Substitutions in a nanobody against a Bacillales DUF402 domain-containing protein

The target was a DUF402 domain-containing protein from Bacillales, possibly one domain of it, and the starting design was a 115-residue nanobody (VHH). All structures and binding outcomes here came from computational prediction, and none was measured.

Target sequence: MLKRKYGSRYDWKRILKRSYVERYIVSPEFEGYVTLFRMHTVSAPLHKTYEGKSVCIADEGFSWMQHFPTGKRYSVTTVFNGDNEIVQWYIDICSENGYCETNGPWMDDMFLDLIVLPTENSGE

Starting nanobody sequence: QVQLQESGGGLVQAGGSLRLSCAASGSISSLDLMTWYRQAPGKQREWVATMFFEDLIFYASSVEGRFTLSRDNAKNTVYLQMNSLKPEDTAVYYCNLYRGISSYWGQGTQVTVSS

Predicted complex (target, then binder):
């Protein structure tokens, strides 16, 4: 069973007020849509727990940036907190990604994902 | 591997201006996230500004209207123009680049604002 998710998250009721930008990027490293939305007003913060650690992933001032690489079967969401620090990357495996004139870039989620958290002391 | 080098720090009177530079060792992609942070002694690192897509810039509320982030792709350099400086802006300023999940930091440049 597949669920189509849009970079805009236009139907996500938690976000009451947002700004939204989308760009199509062509570069040697990447071709595809990139979306960015910033949460100005939310109904409640959203936390996820990873191995006992609580991580806030949505709240006022947060931004989600999502990469939709053309012809690839994955999509990446980067979560920024209110101080514009990255708090996680969320990698979705999808059957395809595309573009809808009404709602923008999308991917058909296969409900297989990987969460990557940044290191506390920076660098690789 | 990207190397970053900040420059342009110094001592300046309150109300003055400085321009910081962050020179990268190679080309900066439109997908790279270019960020300035600052850290005063004994305090946590504070976010200052981030550039998305070469043209969309978010600023911390404490600096919005006073600081301006820009880039020169031909020189692989990002600039932070700091106007109307206050003693509270005193800190070591660090340039950061995210490329994918990799994070690269410069060594920092000291800014001191005297009253």
């Amino acid at each position: 069973m597949l669920k189509r998710k849009y970079g805009s998250r236009y139907d996500w009721k938690r976000i009451l007020k947002r700004s939204y930008v989308e760009r199509y990027i062509v570069s040697p490293e990447f071709e595809g849509y990139v979306t960015l939305f910033r949460m100005h007003t939310v109904s409640a913060p959203l936390h996820k727990t990873y191995e006992g650690k609580s991580v806030c992933i949505a709240d006022e001032g947060f931004s989600w940036m999502q990469h939709f690489p053309t012809g690839k079967r994955y999509s990446v969401t980067t979560v920024f907190n209110g101080d514009n620090e990255i708090v996680q990357w969320y990698i979705d495996i999808c059957s395809e990604n595309g573009y809808c004139e009404t709602n923008g870039p999308w991917m058909d989620d296969m409900f297989l994902d990987l969460i990557v958290l940044p290191t506390e002391n920076s660098g690789e | 591997q990207v190397q970053l080098q900040e420059s342009g720090g110094g001592l300046v009177q309150a109300g003055g201006s400085l321009r910081l530079s962050c020179a990268a060792s190679g080309s900066i992609s439109s997908l790279d996230l270019m960020t300035w942070y600052r850290q005063a002694p004994g305090k946590q690192r504070e976010w200052v500004a981030t550039m998305f897509f070469e043209d969309l810039i978010f600023y911390a509320s404490s600096v919005e209207g006073r600081f301006t982030l820009s880039r020169d792709n031909a020189k692989n350099t990002v600039y932070l123009q700091m106007n109307s400086l206050k003693p509270e802006d005193t800190a070591v300023y660090y340039c950061n680049l995210y490329r994918g999940i990799s994070s690269y930091w410069g060594q920092g440049t000291q800014v001191t604002v005297s009253s």

Residues are numbered sequentially along each chain, without an antibody numbering scheme.

The starting design sat on a largely hydrophobic face of the target's strands and the adjoining loops. In CDR1, Leu31 lay against target Ile25 and Phe30, and Leu33 against target Met65 and Phe80. In CDR2, Phe52 met target Leu36, Phe80 and Asn84, Phe53 met target Arg23, Val34 and Leu36, and Phe58 met target Leu36 and Arg38. Binder Asp55 formed a salt bridge with target Arg23, and binder Thr50 hydrogen-bonded to target Asn84, beside framework Trp47. In CDR3, Tyr98 rested on target Ile86 and Trp89, and Ile101 on the same tryptophan. Each variant was compared with the baseline, the best design up to that point.

1. The predicted effect of D55L on binding was strongly negative. Binder Asp55, in CDR2, had been paired with target Arg23, and with leucine there the nanobody could not be placed reliably. Leucine is similar in size but uncharged, so the loss of a partner for the arginine was the likely cause. The starting design remained the baseline.

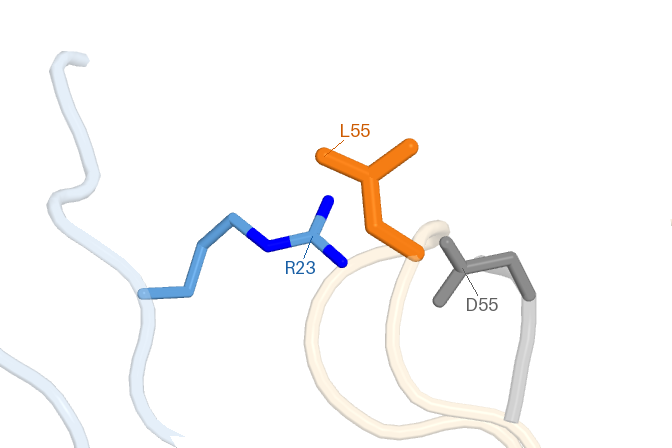
D55L beside target Arg23, with the old side chain in gray, the new one in orange and target residues in blue. Each close-up shows one of several predicted models, with close polar atoms joined by dashes; the description keeps to bonds found in a majority of the models.

2. One would expect the G100F variant to bind more weakly than the baseline. Binder Gly100, in CDR3, had only grazed target Trp89, whereas the new ring reached target Val76. Binder Tyr37 gained a hydrogen bond to the backbone of target Asn84, but binder Phe52 lost contact with target Phe80. The added bulk may have shifted the nanobody at the expense of its central packing. Glycine was kept.

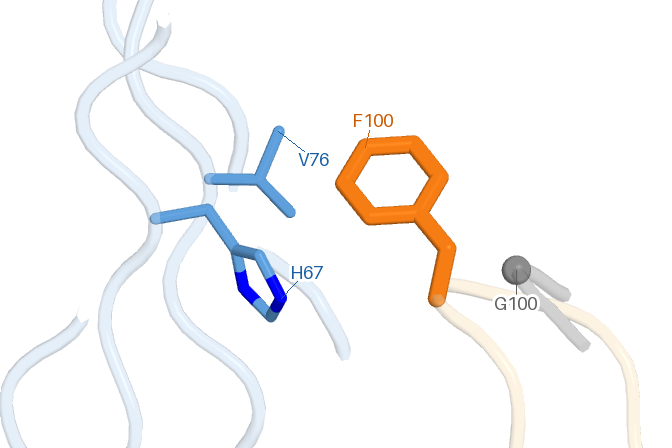
G100F with target His67 and Val76.

3. F52V+F58L+S102G fell far short of the baseline in predicted binding. In CDR2, Phe52 and Phe58 had both covered target Leu36, while Ser102 in CDR3 had made no consistent contact. The variant had no dependable binding mode and was dropped. Shrinking both aromatic side chains plausibly left the hydrophobic face poorly covered, though this variant could not apportion the loss.

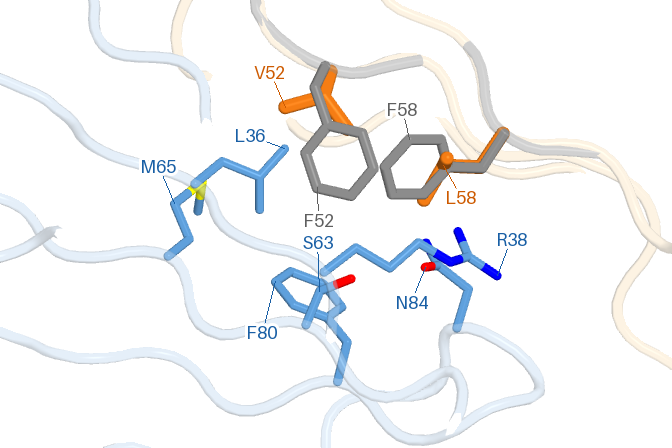
F58L and F52V, laid onto the earlier design's pose, with target Leu36, Arg38, Ser63, Met65, Phe80 and Asn84.

4. Y98F was predicted to give a poorer interface than the baseline. Binder Tyr98 had rested on target Ile86 and Trp89, and removing only its hydroxyl left the placement of the nanobody uncertain. No hydrogen bond to the target had been seen for that group, so the contacts did not explain the result. Tyrosine stayed.

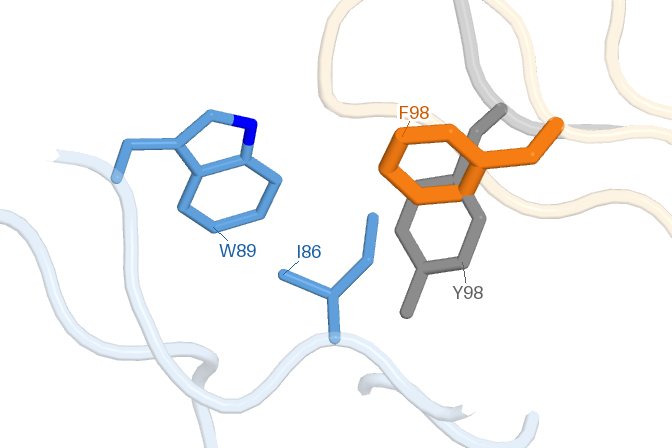
Y98F with target Ile86 and Trp89.

5. I101F produced tighter predicted binding than the baseline. Binder Ile101 had touched only target Trp89. Phenylalanine kept that contact and extended to target Ile91 and Val116, suggesting that this hydrophobic patch had room for a larger, flatter side chain. The variant became the baseline.

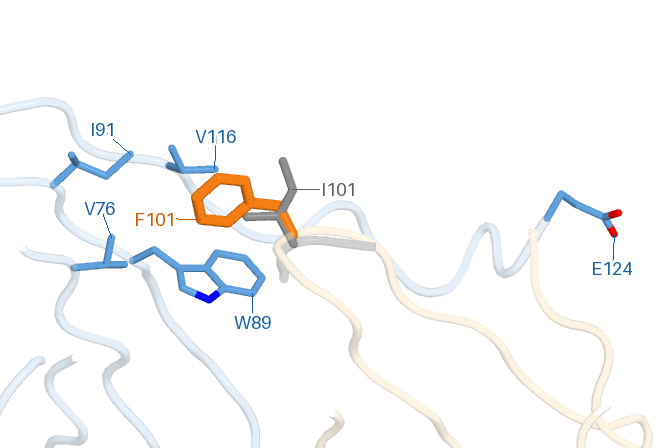
I101F with target Val76, Trp89, Ile91, Val116 and Glu124.

6. The complex bearing F52V was predicted to be much looser than the baseline complex. Binder Phe52 had been nestled among target Leu36, Met65 and Phe80, and with valine no convincing arrangement emerged. Valine was probably too short to fill that space. This substitution alone could therefore have accounted for the loss in variant 3, and it was discarded.

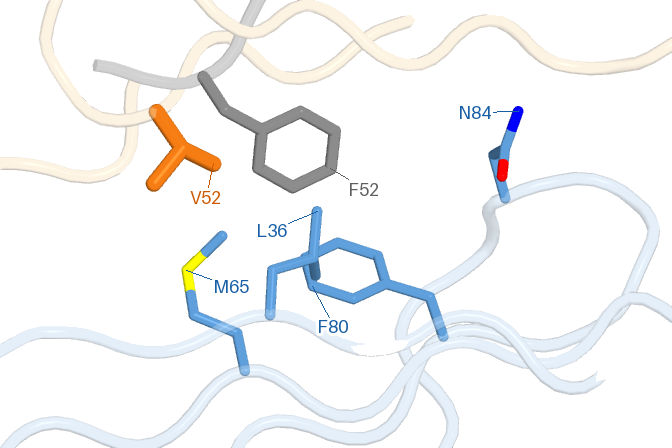
F52V with target Leu36, Met65, Phe80 and Asn84.

7. F53M+D55E+F101A had a strongly negative effect on predicted binding. In the baseline, binder Phe53 lay on target Arg23, Val34 and Met65, Asp55 only brushed target Arg23, and Phe101 covered the patch around target Trp89. The variant could not be positioned with confidence. Glutamate preserved the charge, but aromatic rings were removed from both CDR2 and CDR3, so no single cause could be assigned. None of the substitutions was kept.

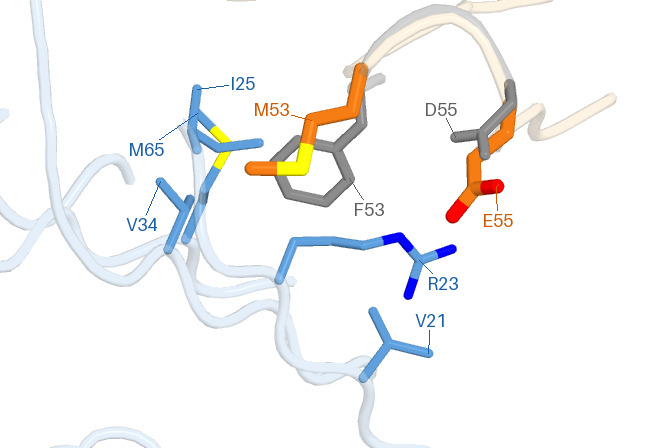
F53M and D55E, laid onto the earlier design's pose, with target Val21, Arg23, Ile25, Val34 and Met65.

8. With D55S, the nanobody was expected to bind far more weakly than the baseline. Although binder Asp55 made only marginal contact with target Arg23 in this baseline, serine left the complex without a well-defined structure. A small polar residue thus fared as badly as leucine had, suggesting that the negative charge mattered even without a close salt bridge. Aspartate was retained.

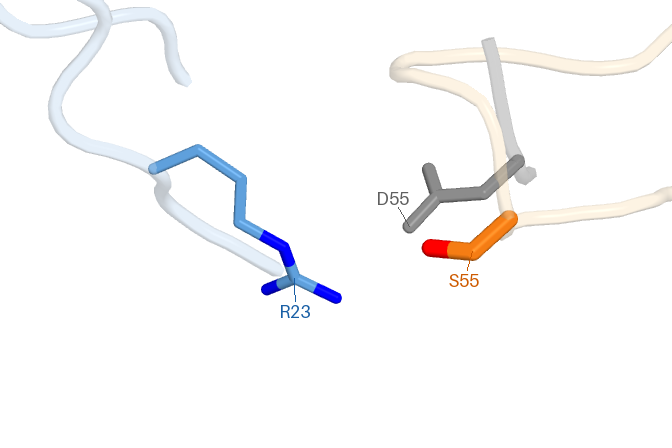
D55S beside target Arg23.

9. F53I outperformed the baseline in the predictions. Binder Phe53 had contacted target Arg23, Val34 and Met65, and isoleucine kept only Arg23. Meanwhile, in CDR1, Ser30 gained hydrogen bonds to target Ser27 and Glu29, and Leu31 came against that glutamate. The smaller side chain may have let CDR1 settle closer to this edge of the site. The new baseline carried Ile53 and Phe101.

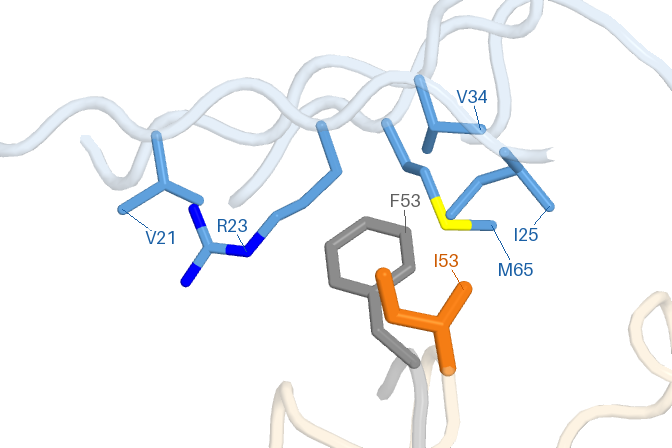
F53I with target Val21, Arg23, Ile25, Val34 and Met65.

10. The modelled interface for F52I+I53M+L56M was much poorer than that of the baseline. In CDR2, Phe52 had sat among target Leu36, Met65 and Phe80, Ile53 against target Arg23, and Leu56 on target Val21 and Leu36. No trustworthy placement was found, and the variant was set aside. Losing the ring at 52 was a reasonable suspect after variant 6, but the methionines could also have contributed.

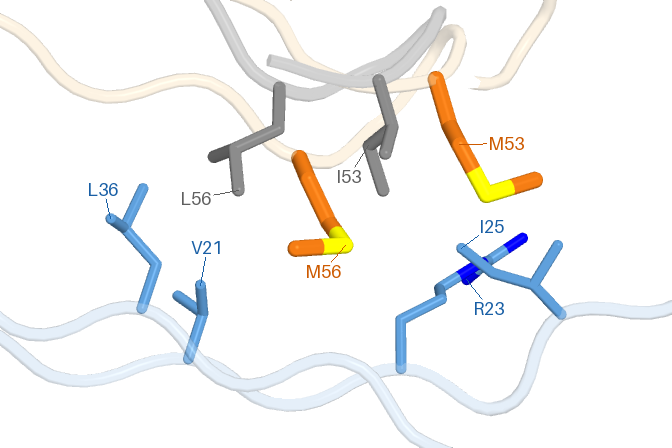
I53M and L56M with target Val21, Arg23, Ile25 and Leu36.

11. S30Q gave predicted binding about equivalent to that of the baseline. Binder Ser30 had hydrogen-bonded to target Ser27 and Glu29, whereas glutamine simply leaned on Ser27. These peripheral bonds apparently contributed little, perhaps because water could satisfy the same groups. The baseline was unchanged.

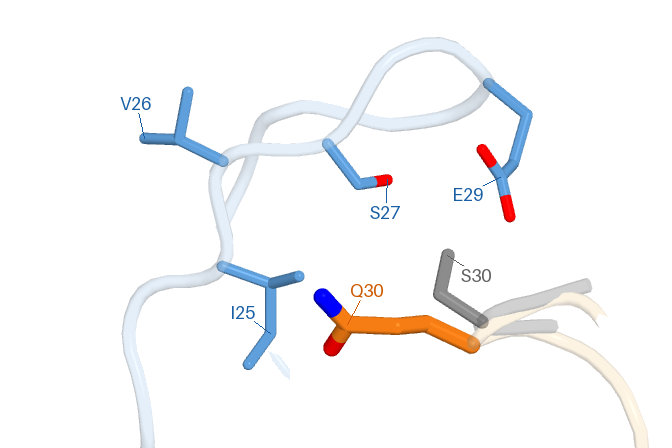
S30Q with target Ile25, Val26, Ser27 and Glu29.

12. The modelled complex with T50R was far looser than with the baseline. Binder Thr50, in CDR2, had hydrogen-bonded to target Asn84. Arginine bonded to that residue too, including its backbone, and also pressed against target Phe80, so the contacts alone did not explain the loss. Placing a long, charged side chain beside the hydrophobic core may have cost more than those contacts returned. Threonine stayed.

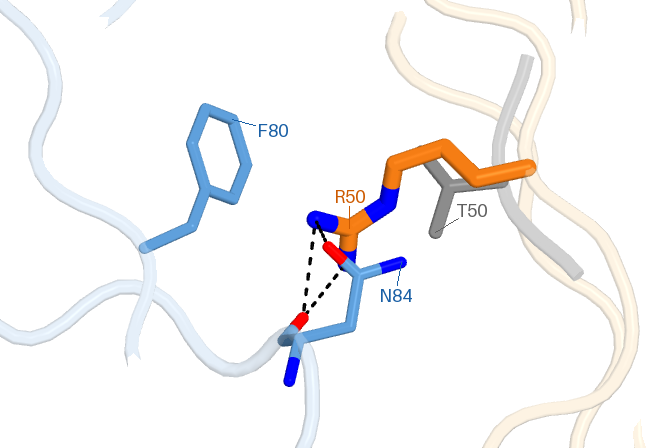
T50R with target Phe80 and Asn84.

13. The computed effect of S30I+I53F+L56V on binding was positive. Binder Ile30 exchanged the serine's hydrogen bonds for contact with target Ile25, which binder Leu31 also regained as it left target Glu29. The restored Phe53 spread from target Arg23 onto Val21, Val34 and Leu36, while Val56 kept target Val21 and gave up Leu36. Binder Phe101 lost target Val116. Shortening residue 56 may have made room for the ring at 53, but no substitution could be credited individually. All three were carried into the new baseline.

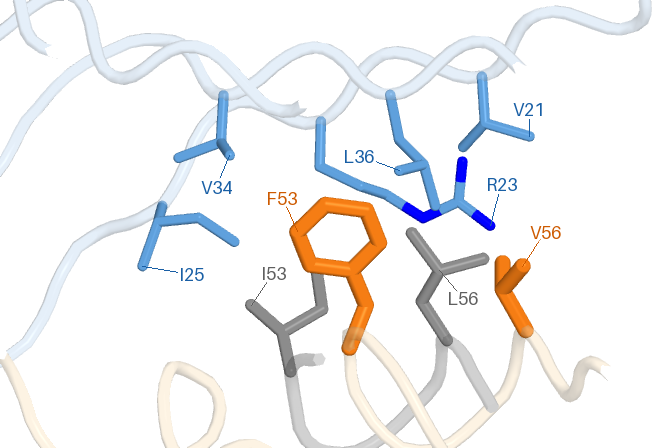
I53F and L56V with target Val21, Arg23, Ile25, Val34 and Leu36.

14. Weaker binding than the baseline was expected for Y98D. Binder Tyr98 had spanned target Ile86 and Trp89, and aspartate reached only Ile86. A short, charged side chain probably suited these nonpolar neighbours poorly. Since phenylalanine had also been predicted to be worse, the position seemed to prefer both the ring and its hydroxyl. Tyrosine was kept.

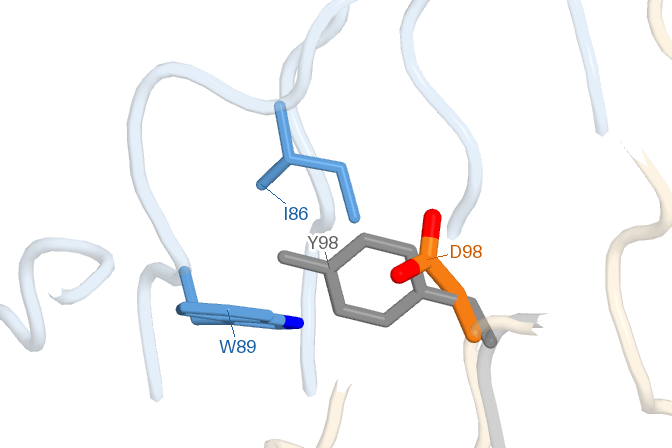
Y98D with target Ile86 and Trp89.

15. L31N+D55N+Y98F ranked far below the baseline in predicted binding. Binder Asn31 hydrogen-bonded to target Ser27 but abandoned the leucine's contacts with target Ile25 and Phe30, although binder Phe53 now reached Ile25. The salt bridge from Asp55 to target Arg23 became a glancing contact with Asn55. Phe98 still lay on target Ile86 and Trp89. Lost charge and lost hydrophobic packing were both plausible causes, and the variant was not adopted.

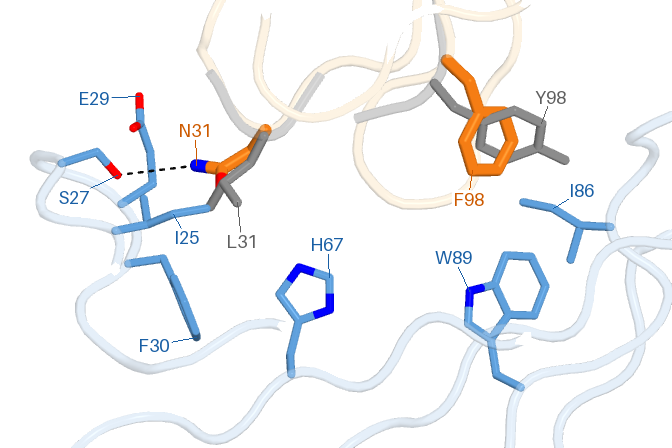
L31N and Y98F with target Ile25, Ser27, Glu29, Phe30, His67, Ile86 and Trp89.

16. F52I was computed to give a much poorer interface than the baseline. Binder Ile52 held target Leu36 but missed Met65 and Phe80, and binder Phe53 slipped off Leu36. New framework contacts, from Tyr37 to target Asn84 and from Trp47 to target Arg38, did not compensate. As with valine, a branched aliphatic side chain seemed unable to match the ring's reach. Phenylalanine was retained.

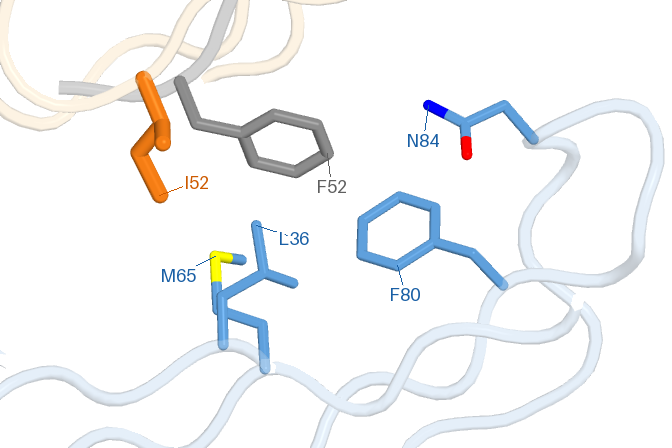
F52I with target Leu36, Met65, Phe80 and Asn84.

The best design overall was variant 13, which differed from the start by S30I+L56V+I101F. It was predicted to bind far better than the starting design, and its interface was modelled with confidence.

Final nanobody sequence: QVQLQESGGGLVQAGGSLRLSCAASGSISILDLMTWYRQAPGKQREWVATMFFEDVIFYASSVEGRFTLSRDNAKNTVYLQMNSLKPEDTAVYYCNLYRGFSSYWGQGTQVTVSS

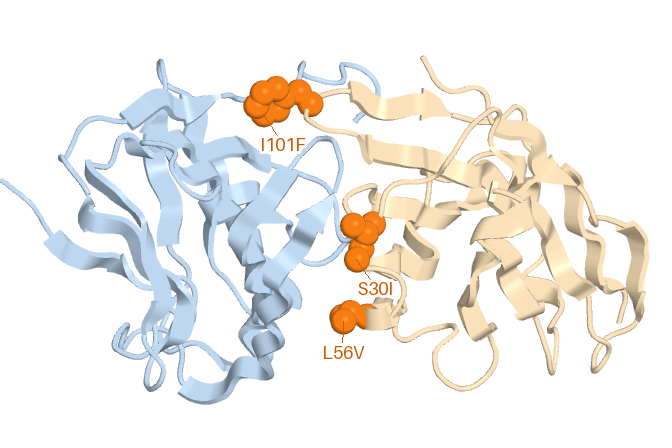
The whole final complex, with the target in pale blue, the binder in pale orange and the side chains that differ from the start as orange spheres.

The predictions favored broad hydrophobic coverage of this target, with a few specific polar partners. The clearest preferences were for binder Phe52 among target Leu36, Met65 and Phe80, Asp55 opposite target Arg23, and Thr50 rather than arginine beside target Asn84. Around target Trp89, they favored Tyr98 and Phe101, with a glycine at 100. Position 53 depended on context: isoleucine was preferred with Ser30 and Leu56, but the best design combined Phe53 with Ile30 and Val56. Binder Leu31, Leu33, Trp47 and Phe58 also lined the final interface, though none was tested alone. The substitutions to avoid, by these predictions, were smaller aliphatic residues at 52, neutral ones at 55, arginine at 50, phenylalanine or aspartate at 98, and a bulky ring at 100. Extra contacts elsewhere did not make up for disturbing the packing of Phe52.